Engineer: The target is the toxin YhaV from Azospirillaceae: MPNSPFDTRNGWRLFTHLTFKTVYDGLVADVDHLAAKNPTDYTSHPKAKLLARINTLILEEIPADPNHKDYRQSTKLGDQYKNWFRVKFLKNRFRLFFRFDSTSKIIIYCWVNDENSLRKEGAKSDPYMVFSKMLKSGNPPGKWDDLVRQVVGSD

The starting binder is a nanobody: QVQLQESGGGLVQAGGSLRLTCALSERIASVIAVGWFRQPPGKEREFVASLSWIGSTTHYTDSVKGRFTISRDNAENTLYLQMNSLKTEDTAVYYCAAGKFSAARYAGGADYWGQGTQVTVSS

How does it sit, numbering each chain sequentially?

Analyst: Nothing here has been made or tested; structures and binding effects alike are predictions. The binder lies across a largely helical face. In CDR1, R27 forms a salt bridge with target D7, and I32 rests against target L51 and N55. In CDR2, W53 hydrogen-bonds to target D7, while I54 meets target F6, Y24 and I58. CDR3 sets F101 against target Y42, T43, A48 and A52. This is our first template, the best design so far, against which a candidate is judged.

Engineer: Would R27→D + K100→N + G109→R tighten or loosen the grip on the target?

Analyst: Loosen it greatly, by prediction. No reliable pose emerges, so the new contacts are unknown. Aspartate could repel target D7 where arginine paired with it, and G109's backbone hydrogen bond to target Y42 may be disturbed, but these are inferences.

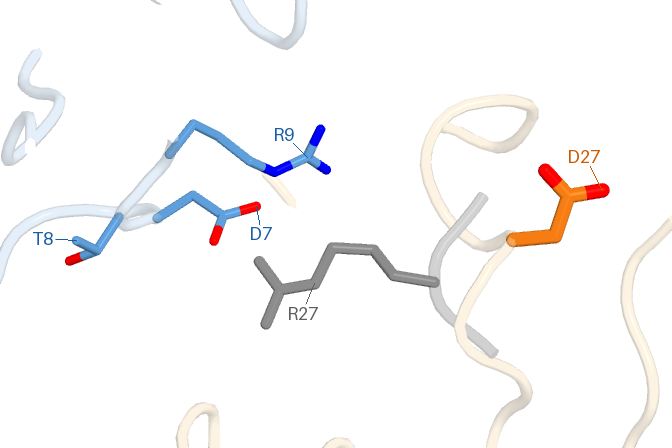
R27→D overlaid on the template's pose near target D7, T8 and R9, with the old side chain gray, the new one orange and target residues blue. Each close-up shows one of several predicted models, with close polar atoms joined by dashes; only those that persist from model to model count as bonds in the text.

Engineer: Might W53→Y + G109→F be expected to bind more poorly?

Analyst: Yes, poorer binding is expected. Tyrosine gives up the hydrogen bond to target D7 and only grazes target F6. Phenylalanine loses the backbone bond to target Y42 and scarcely reaches that ring. Either loss could matter.

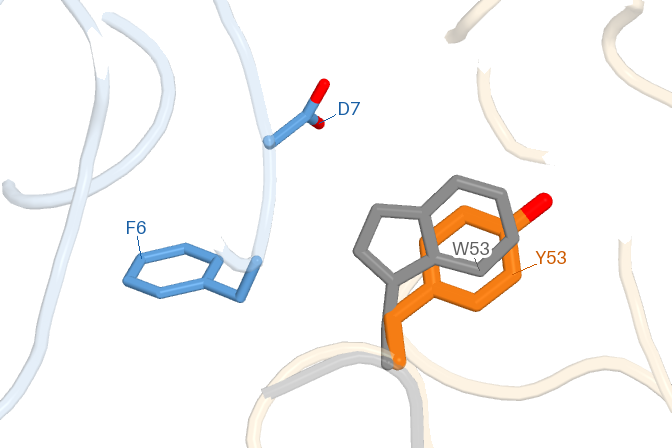
W53→Y beside target F6 and D7.

Engineer: Could I28→T + I54→V give a tighter hold?

Analyst: Yes, a tighter hold is predicted, and this becomes the template. The smaller valine keeps isoleucine's hydrophobic partners, target F6, Y24 and I58, while position 28 still just brushes target R9. Binder F101 loses touch with target A48. These contacts don't explain the gain.

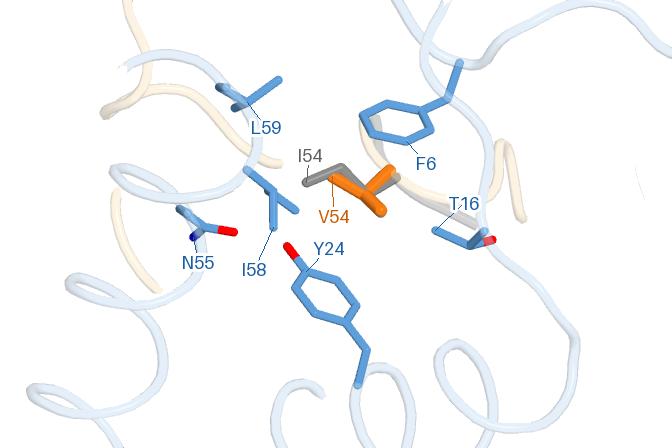
I54→V among target F6, Y24 and I58.

Engineer: Does S102→R + D111→V bring stronger binding than the template's?

Analyst: No, modelled binding weakens. In this template, S102 hydrogen-bonds to target D32. Arginine makes a salt bridge there and reaches target V28, while valine loses aspartate's faint contact with target Y42. An added charge pair does not guarantee improvement.

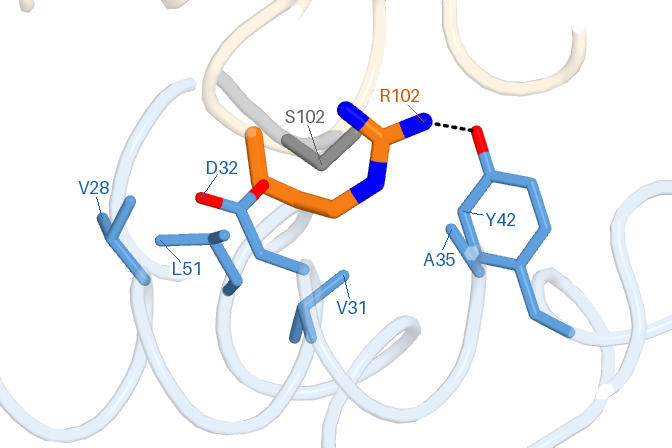
S102→R near target V28 and D32.

Engineer: Would S102→N + G108→A tighten or loosen the grip?

Analyst: Loosen it, in the model. Asparagine leaves target D32 for target V28 and L51, and alanine settles against target P39. Placing a polar amide against hydrophobic side chains may cost more than the added packing returns.

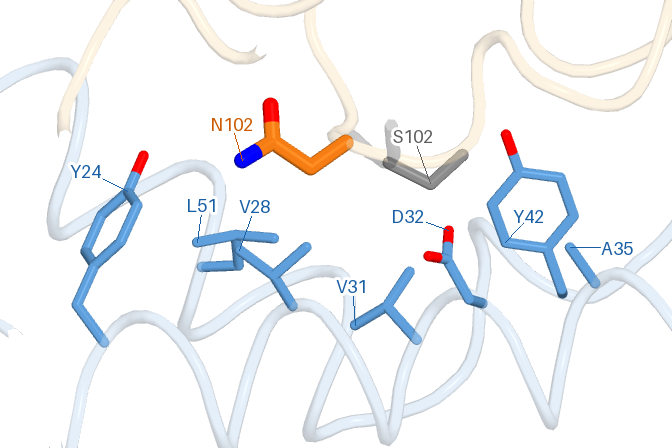
S102→N near target V28, D32 and L51.

Engineer: Might S52→I + G55→S + G108→A be expected to bind more poorly?

Analyst: No, it should bind better, and all three carry forward. Isoleucine covers target Y24 and V28, where serine had no lasting contact. S55 leans on target K21 and hydrogen-bonds to target D25, and A108 again meets target P39. Since G108→A also appeared in a weaker candidate, the CDR2 pair is the likelier source, matching hydrophobic and polar surfaces side by side.

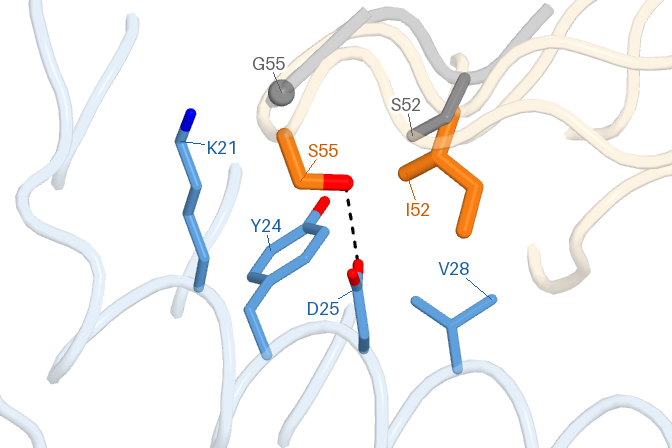
G55→S and S52→I facing target K21, Y24, D25 and V28.

Engineer: Could V31→H + I52→G + S102→G give a tighter hold?

Analyst: No, a looser hold is predicted. Glycine at 52 abandons target Y24 and V28, glycine at 102 only skims target D32 and its neighbours, and histidine loses valine's light touch on target N55. Removing side chains probably leaves the interface underfilled.

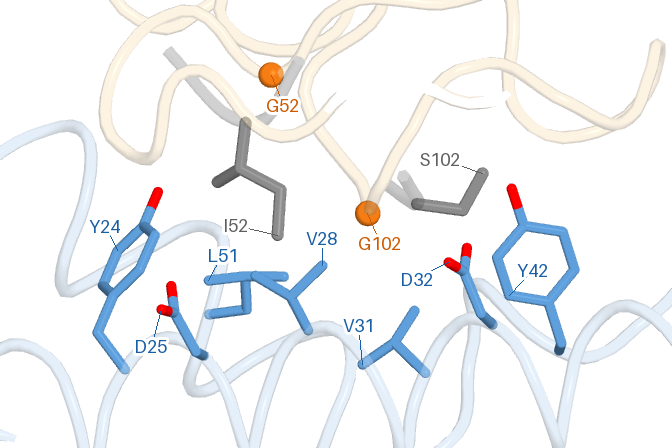
S102→G and I52→G near target Y24, V28 and D32.

Engineer: Does S55→R + F101→L + A108→P bring stronger binding?

Analyst: No, computed binding weakens sharply. Arginine forms a salt bridge with target D25 but puts positive charge beside target K21. Proline loses target P39 and may constrain the loop. Leucine stays in phenylalanine's pocket, exchanging target V31 for target A48 and L51. The blame can't be assigned to one substitution.

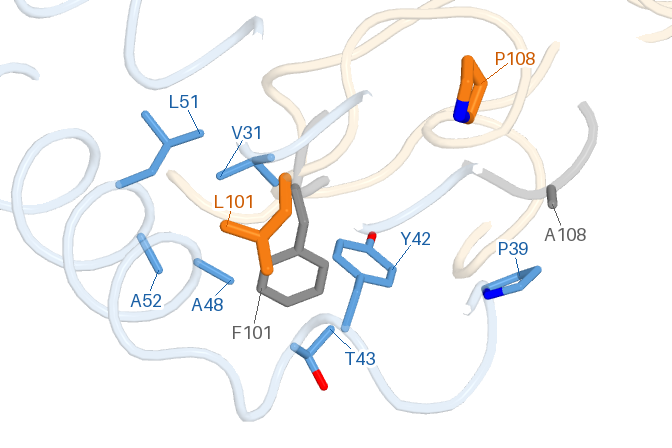
F101→L and A108→P near target P39, Y42, A48 and L51.

Engineer: Would I32→T + F101→L tighten or loosen the grip?

Analyst: Tighten it, the predictions say, making this the template. Threonine gives up target L51 but keeps target V28 and hydrogen-bonds to target N55; its methyl and hydroxyl plausibly suit that mixed surface. Leucine nestles against target Y42, A48, L51 and A52, so it is unlikely to explain the previous drop alone.

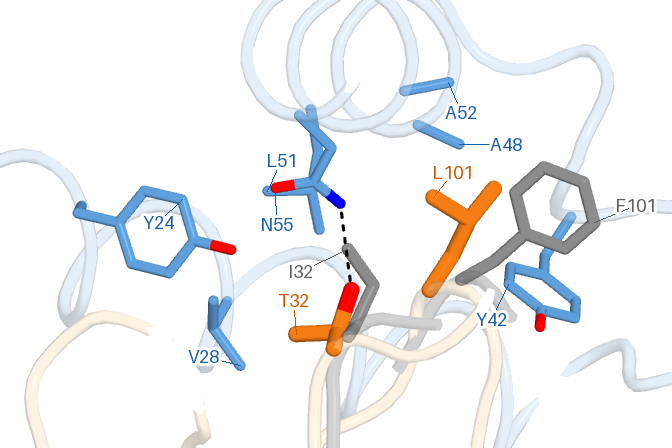
F101→L and I32→T among target V28, Y42, L51 and N55.

Engineer: Might T57→R + A103→S be expected to bind more poorly?

Analyst: No, binding should be similar, so the template stays. Serine adds a side-chain hydrogen bond to target D32 alongside the existing backbone one. Arginine still touches target D25 but loses threonine's hydrogen bond. Gain and loss may cancel.

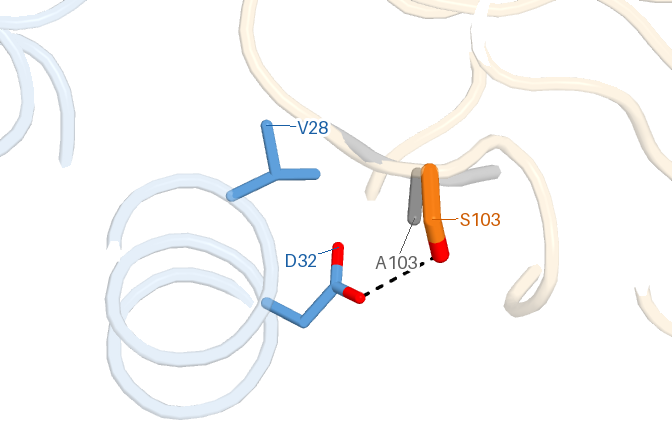
A103→S beside target V28 and D32.

Engineer: Could W53→L + A103→S give a tighter hold?

Analyst: Yes, the modelled hold is tighter, and both are kept. Serine again bonds to target D32, this time with T57's hydrogen bond intact. Tryptophan had become marginal at target F6 and D7, and leucine merely brushes F6. Elsewhere, binder R72 gains a hydrogen bond to target F6's backbone, and binder D111 to target Y42, so the benefit may be partly indirect.

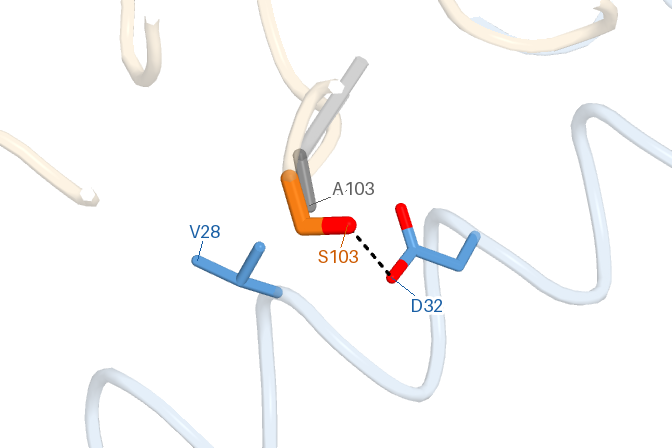
A103→S with target V28 and D32.

Engineer: Does T32→N + S55→D + A108→K bring stronger binding?

Analyst: No, predicted binding falls steeply, and the pose is too uncertain to read contacts from. Aspartate would face the like-charged target D25, previously serine's partner, and asparagine lacks threonine's methyl for target V28. Lysine adds bulk near target P39. Each is only a possible cause.

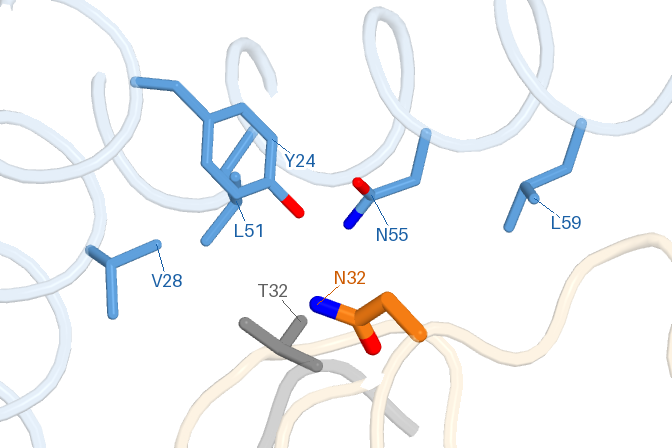
T32→N near target V28 and N55.

Engineer: Would A29→D + D111→I tighten or loosen the grip?

Analyst: Loosen it, as modelled. Alanine sat against target L59, a hydrophobic partner ill suited to aspartate, which makes no stable contact. Isoleucine cannot replace D111's hydrogen bond to target Y42 and also disengages. Binder T32 loses its bond to target N55 too.

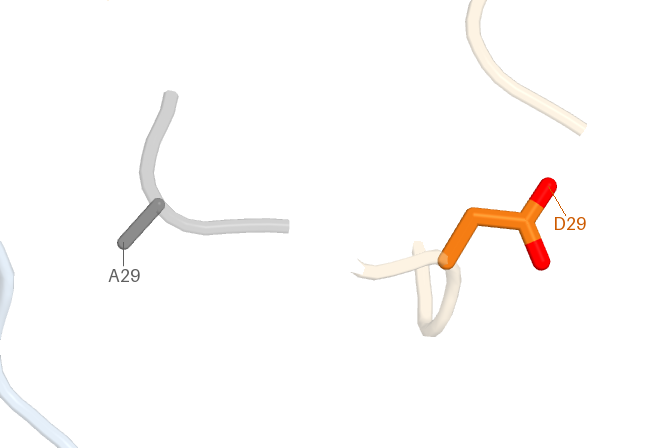
A29→D, with the old binder overlaid on the new pose and no target residue near enough to draw.

Engineer: Might V54→W + S103→M be expected to bind more poorly?

Analyst: Yes, it should bind less well. Tryptophan keeps valine's partners and adds target D7 and L59, but may crowd the site. Methionine keeps only the backbone bond to target D32, and binder D111 loses its bond to target Y42. Broader contact apparently fails to compensate.

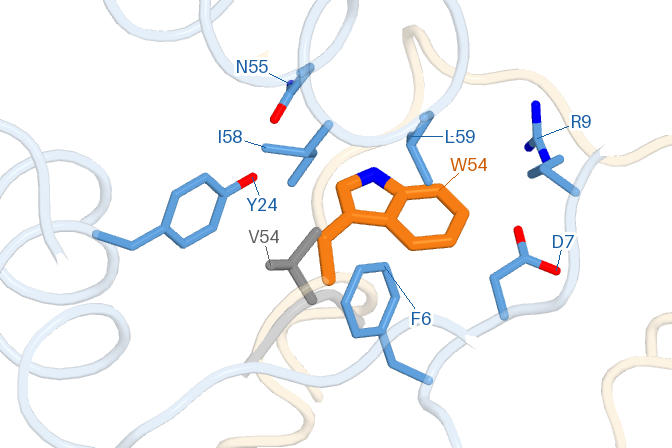
V54→W among target F6, D7, Y24, I58 and L59.

Engineer: Could T32→F + L53→V give a tighter hold?

Analyst: No, a far looser hold is predicted. Phenylalanine lies against target N55 and L59, losing both target V28 and the hydrogen bond to N55. Valine, like leucine, hardly touches target F6. The bulky ring is the likelier cause, though untested alone.

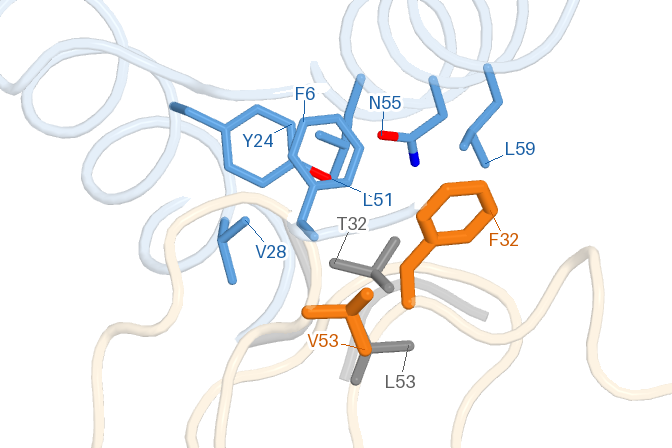
T32→F and L53→V near target F6, V28, N55 and L59.

Engineer: Which design comes out best overall?

Analyst: The template carrying I28→T + I32→T + S52→I + W53→L + I54→V + G55→S + F101→L + A103→S + G108→A. It is predicted to bind far better than the start, with a confidently modelled interface.

Its sequence is: QVQLQESGGGLVQAGGSLRLTCALSERTASVTAVGWFRQPPGKEREFVASLILVSSTTHYTDSVKGRFTISRDNAENTLYLQMNSLKTEDTAVYYCAAGKLSSARYAAGADYWGQGTQVTVSS

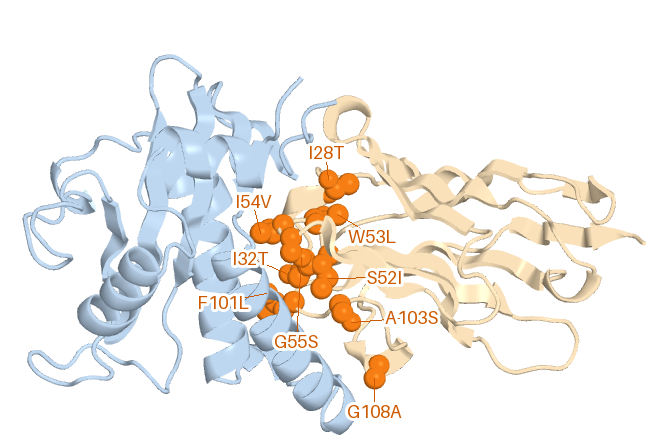
The final complex, with the target pale blue, the binder pale orange and side chains that differ from the start as orange spheres.

Engineer: What does this target want from a binder?

Analyst: The predictions favor modestly sized aliphatic side chains on its hydrophobic patches: binder I52 on target Y24 and V28, V54 on target F6, Y24 and I58, L101 on target A48, L51 and A52, and A29 on target L59.

Around those, they favor short hydrogen-bonding side chains: binder T32 to target N55, S55 and T57 to target D25, S103 to target D32, and D111 to target Y42. Framework R72 also holds target F6's backbone.

They disfavor large aromatics at binder 32 and 54, either charge at 55, acids at 27 and 29, glycine at 52, hydrophobic replacements for D111, and the replacements tried for S102 and G109. Because substitutions always came in groups, these preferences are inferences, with no single one proven.